Nanobody substitutions at the surface of RsfS

The target was the ribosomal silencing factor RsfS from an unclassified member of the Actinomycetota. Its binding site combined a helical patch (F100, Y101, T105, L106, W107) with strand residues (F41, R71, W80, L82, D84) and loop residues such as R102.

Target sequence: MPDPSASEHLARDIVALAAGKKAEGIVVLSMDEAVSYTDFFVVVSGANPRQTRSIADEIQRRLRPRHRPARVEGEREGEWILIDYVDVVVHIFTTAARDFYRLETLWGDVPRVDVSAGA

Starting nanobody: QVQLQESGGGLVQTGGSLRLSCKASGRTSNVFLVAWSRQAPGKQREFVASIILPFDYAYYSGSVKGRFTVSRDNAKETVYLQMNDLKPEDSAVYYCAAYPAYDEDDPDAEIYYWGRGTQVTVSS

Computed backbone of the complex, before any changes:
Amino acid sequence: MPDPSASEHLARDIVALAAGKKAEGIVVLSMDEAVSYTDFFVVVSGANPRQTRSIADEIQRRLRPRHRPARVEGEREGEWILIDYVDVVVHIFTTAARDFYRLETLWGDVPRVDVSAGA
Amino acid sequence: QVQLQESGGGLVQTGGSLRLSCKASGRTSNVFLVAWSRQAPGKQREFVASIILPFDYAYYSGSVKGRFTVSRDNAKETVYLQMNDLKPEDSAVYYCAAYPAYDEDDPDAEIYYWGRGTQVTVSS
């Protein structure tokens, strides 16, 4: 298992980048109980596919020197974009798609992490 | 409209294996995500596993730690939950649910629901 401090720092960096692109509904989910090798999901929303793609592009551009995603899915359509950094997975939804899928129902009561307190 | 049928449950000894099936019929070409959940008596329904079909990307709850695997058979439009190294705490009714791709032009598209579920009972 990689250094938990490193994955938490990555999650916080992603939160800051998404907030800079005016993403809404930003939450960090602790996946220790749900997924064996991913530490966190970072879930954010944009108003429409143009904004979700803008958020995804900014995250990837700013992280590229230090982090390369294992995979990126959903960028063409933009309703649900997944960026897999292995220890952290980023989920970028339009608000409408997020309401449609109801991720809290799908993933259960996964603990949220207060990223503001761990700086 | 997509209709779902779970099957494959039964009684099995601790350490045994079962394969559950979630068979979809109807307009299945737009199914985007399939999720498995379970509910034991007196407990809340809990997430087990899901798969985002176009991405072939699966997620698992921590309680099934590499013991369960989700897969699909495109020819039969069936999603499977392979359950290995079963434990008494895995005993529950198992359900599947299917979600179409979100479509802005049809925001009221129905989430496709599982039926009555399939019972899994793991004896010690």

Residues are numbered sequentially along each chain, without an antibody numbering scheme. All structures and outcomes here were computed, and none was measured in a laboratory.

The first variant combined F32Y in CDR1 with P100A in CDR3. Binder F32 had packed on target W80 and Y101, and binder P100 on target F100. The variant was predicted to bind more tightly than the starting design, and both substitutions were kept. In a shifted pose, Y32 retained the ring contacts, reached target L106 and hydrogen-bonded to the backbone of target Y101. A100 made no steady contact, but binder A101 now lay against target F100 and Y101, and binder Y59 hydrogen-bonded to target W107. The added hydroxyl plausibly helped, although neither substitution could be credited alone.

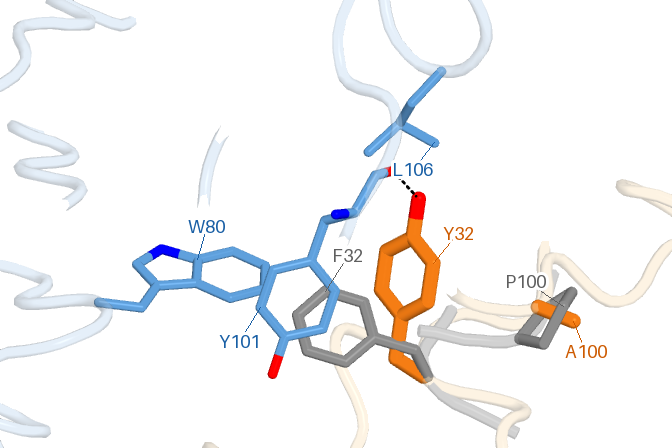
F32Y and P100A near target W80, Y101 and L106, with the old binder laid onto the new pose, old side chains gray, new ones orange and target residues blue. Only one of the repeated predictions is pictured each time, with dashes for its possible hydrogen bonds; the text goes by what most predictions agree on, which may be fewer bonds.

A101G removed the CDR3 methyl group that rested on target F100 and Y101. It produced much weaker predicted binding than the best design so far, with no reliable pose. Glycine probably both emptied a small hydrophobic contact and loosened the loop.

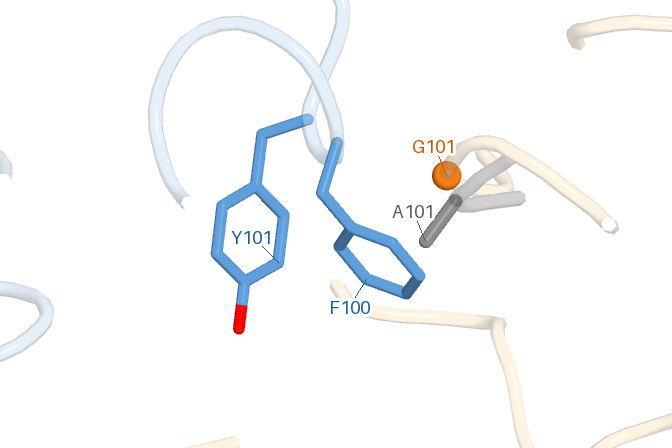
A101G beside target F100 and Y101.

E110D shortened a CDR3 side chain that had no steady contact with the target. With it, the binder ranked far below the best design so far in predicted binding and could not be placed confidently. The contacts did not explain this, though an effect on loop shape was possible.

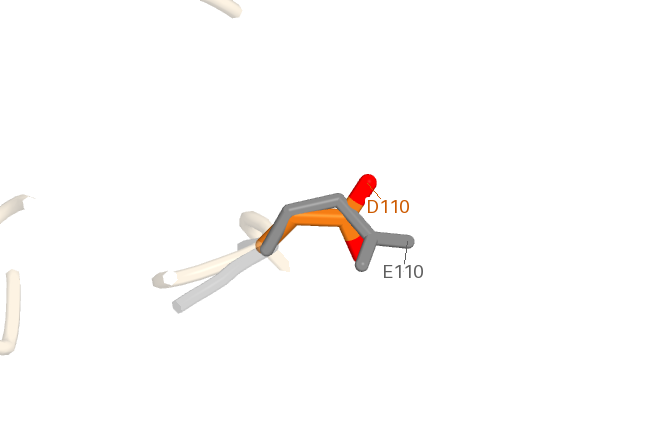
E110D laid onto the earlier design's pose, with no target residue close enough to draw.

Y102Q replaced a CDR3 tyrosine that packed on target F100 and R102 and shared a backbone-to-backbone hydrogen bond with F100. Predicted binding suffered greatly, and the pose became uncertain. Glutamine has the same backbone groups, so the missing ring was the likelier cause.

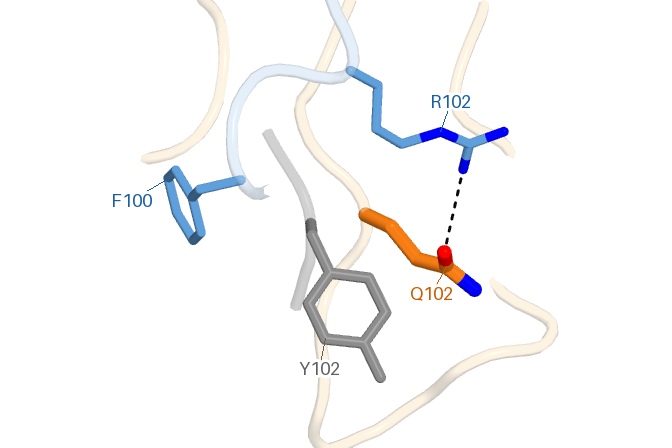
Y102Q beside target F100 and R102.

Y99S changed the CDR3 residue that leaned on target L106. Against the best design so far, this variant ranked far lower for predicted binding and had no dependable pose. Serine was presumably too small and polar to cover the leucine.

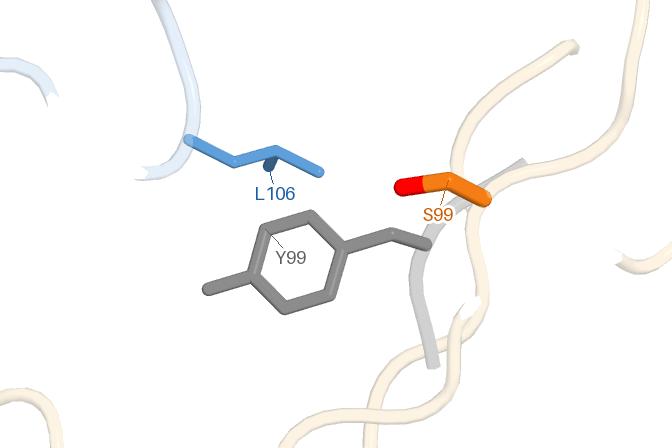
Y99S beside target L106.

The next variant paired A101G, at the contact with target F100 and Y101, with E110D, at a position lacking steady contacts. It was expected to bind far less tightly than the best design so far. As with each substitution alone, no convincing pose emerged, so neither compensated for the other.

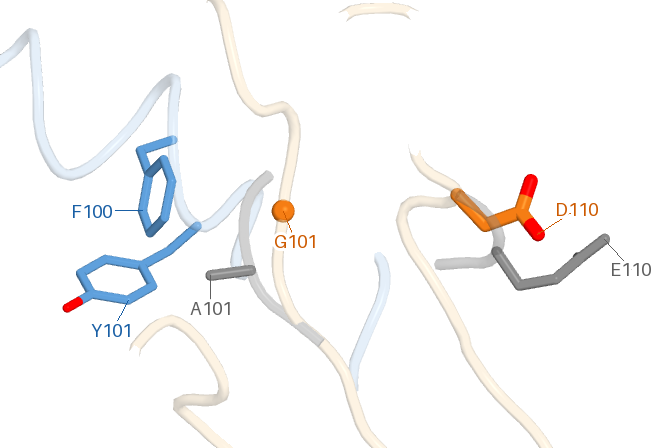
A101G and E110D, with target F100 and Y101.

Y32F was then combined with Y59N in CDR2. Binder Y32 had packed on target W80, Y101 and L106 and bonded to the Y101 backbone, while binder Y59 had packed on target M31 and F41 and bonded to W107. The pair gave much weaker predicted binding and no trustworthy pose. Two hydroxyls and a ring disappeared together, so the cost could not be apportioned.

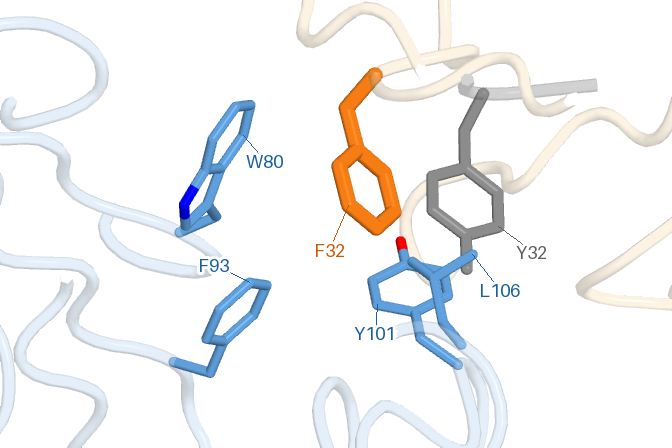
Y32F among target W80, F93, Y101 and L106.

Y32R and Y59F altered the same two tyrosines, with their hydrogen bonds to target Y101 and W107. With these, the binder fell far below the best design so far in predicted binding, and its placement was unresolved. Arginine may have suited the hydrophobic patch poorly, and phenylalanine could not form the bond to W107; either might have been responsible.

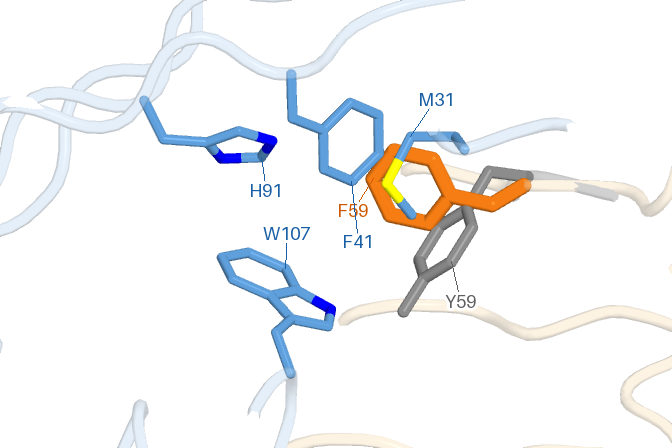
Y59F laid onto the earlier design's pose, near target M31, F41, H91 and W107.

I111P changed a CDR3 residue that packed on target R102 and T105. Predicted binding improved greatly, and this became the best design so far. Proline kept both contacts. Binder Y99 additionally reached target T105, and the backbone of binder D56 bonded to target R71, although binder Y59 lost touch with target M31. Because proline restricts the backbone, it may have held CDR3 in a shape that fitted the site.

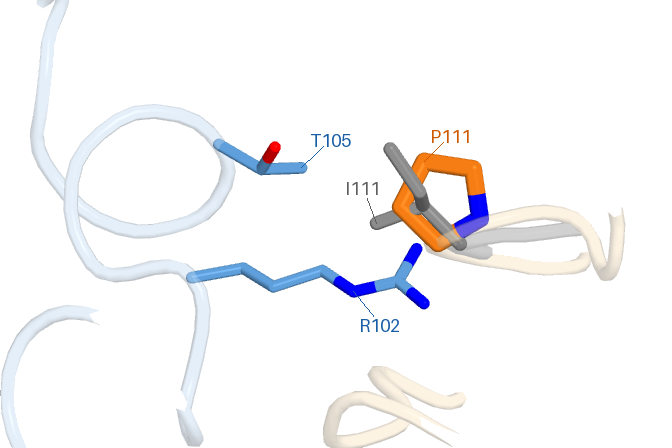
I111P beside target R102 and T105.

P111R and Y112E came next, both in CDR3. The proline had packed on target R102 and T105, and the tyrosine on T105. Compared with the best design so far, the variant ranked far lower for predicted binding. The pose shifted: R111 bonded to the backbone of target Y101 but sat close to the like charge of target R102, E112 made no steady contact, and binder Y59 lost its bond to target W107. Repulsion and the loss of proline's rigidity were plausible causes, though this pair alone could not separate the two substitutions.

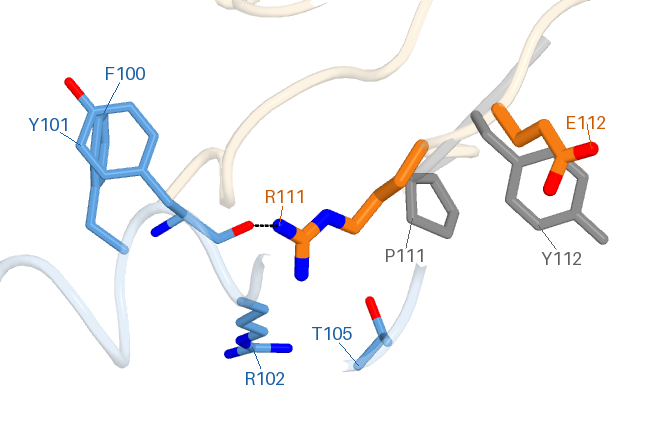
P111R and Y112E near target F100, Y101, R102 and T105.

Y99W enlarged the binder ring that lay on target T105 and L106. The variant was predicted to bind less tightly than the best design so far. Tryptophan kept only L106, while binder P111 lost target R102, binder Y112 lost target T105, and binder D56 lost its bond to target R71. Taken with the serine result, this suggested a space suited to a ring of tyrosine's size.

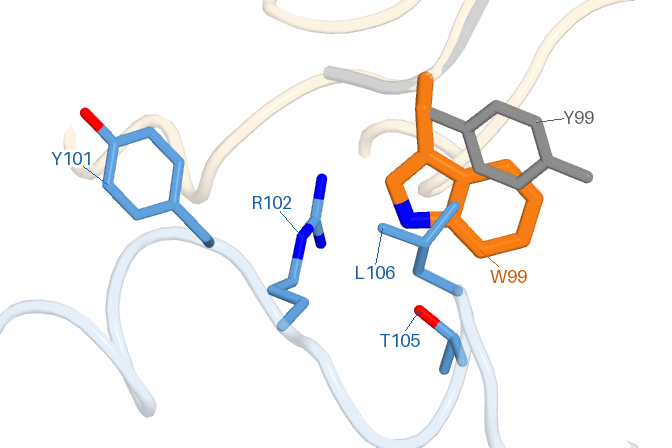
Y99W near target Y101, R102, T105 and L106.

Y32N replaced the CDR1 tyrosine that packed on target W80, Y101 and L106 and bonded to the Y101 backbone. The result was much weaker predicted binding, without a credible pose. Asparagine can form hydrogen bonds, but it probably lacked the reach and flat surface needed here.

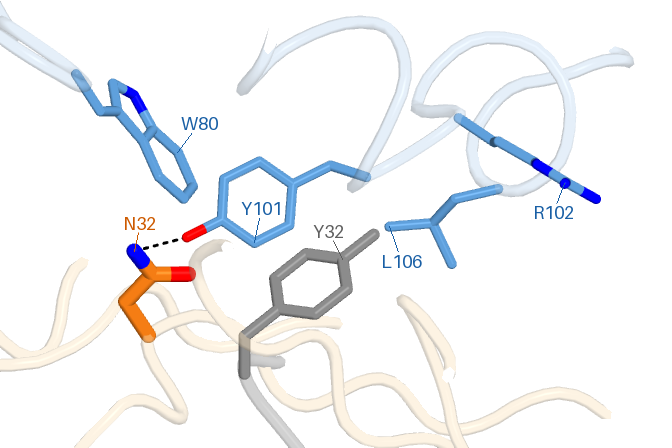
Y32N near target W80, Y101, R102 and L106.

F55W and Y57E altered CDR2 where it met the target's strands. Binder F55 had packed on target E73, G74, W80 and L82, with a backbone bond to R71. Binder Y57 had packed on target R71, L82 and D84 and hydrogen-bonded to D84. With both substitutions, the binder ranked far below the best design so far in predicted binding, and no pose was well supported. Glutamate may have repelled D84, or tryptophan may have crowded the surface; neither was tried alone.

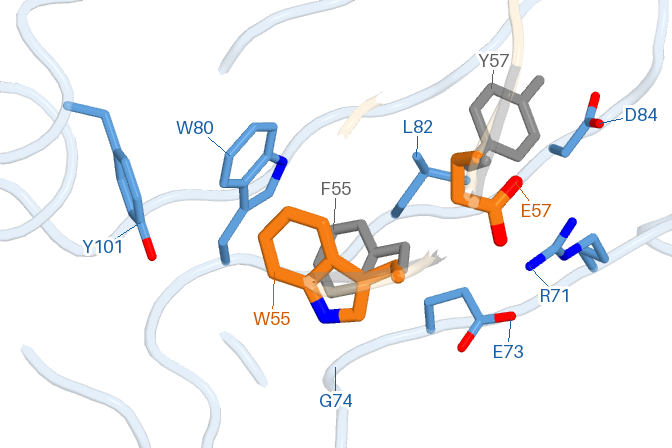
F55W and Y57E laid onto the earlier design's pose, near target R71, E73, G74, W80, L82, D84 and Y101.

P111V exchanged the binder proline on target R102 and T105 for a branched side chain of similar size. Predicted binding suffered greatly. Valine made no steady contact, and the two contacts that had arrived with proline, binder D56 with target R71 and binder Y99 with target T105, vanished. Since isoleucine had also fared worse, proline's backbone constraint seemed to matter more than hydrophobicity.

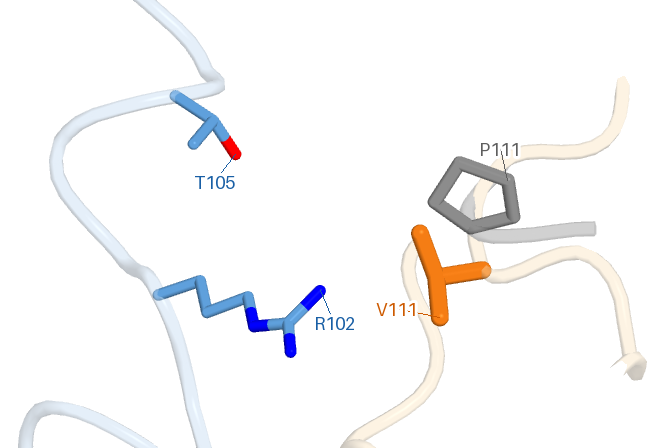
P111V beside target R102 and T105.

Y112E by itself replaced the CDR3 tyrosine resting on target T105. Set against the best design so far, it ranked higher for predicted binding and was kept. Glutamate still touched T105, and the backbones of binder A100 and A101 gained hydrogen bonds to target R102. The negative charge may have favored that arginine's position, although no salt bridge appeared. This also pointed to P111R as the harmful member of the earlier pair.

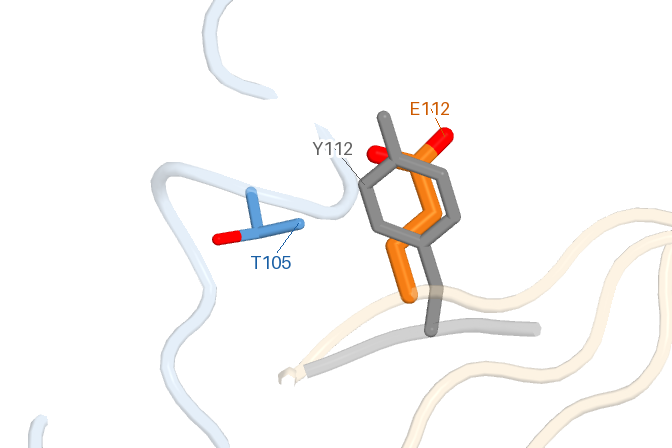
Y112E beside target T105.

The best design overall carried F32Y, P100A, I111P and Y112E. It had a confidently modelled interface and ranked far above the start for predicted binding.

Final nanobody: QVQLQESGGGLVQTGGSLRLSCKASGRTSNVYLVAWSRQAPGKQREFVASIILPFDYAYYSGSVKGRFTVSRDNAKETVYLQMNDLKPEDSAVYYCAAYAAYDEDDPDAEPEYWGRGTQVTVSS

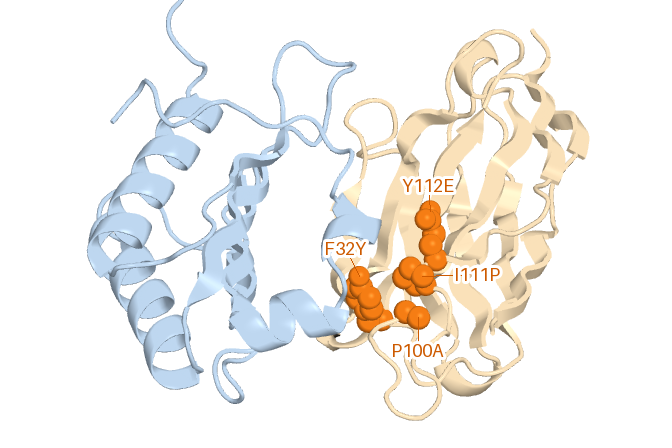
The final complex, with the target pale blue, the binder pale orange and side chains that differ from the start as orange spheres.

For this target, the predictions favored aromatic cover of exposed hydrophobic residues, ideally with a hydroxyl near a polar partner. That meant tyrosine at binder 32 against target W80, Y101 and L106, at binder 99 against target T105 and L106, and at binder 102 against target F100. They also favored retaining binder F55, Y57 and Y59 over the target's strands, though these were only changed in pairs. In CDR3 they preferred alanine at 101, proline at 111 and glutamate at 110 and 112, with backbone groups available to target R102. They disfavored small polar replacements for the tyrosines at binder 32, 99 and 102, extra bulk at 99, glycine at 101, aspartate at 110 and, probably, positive charge beside target R102.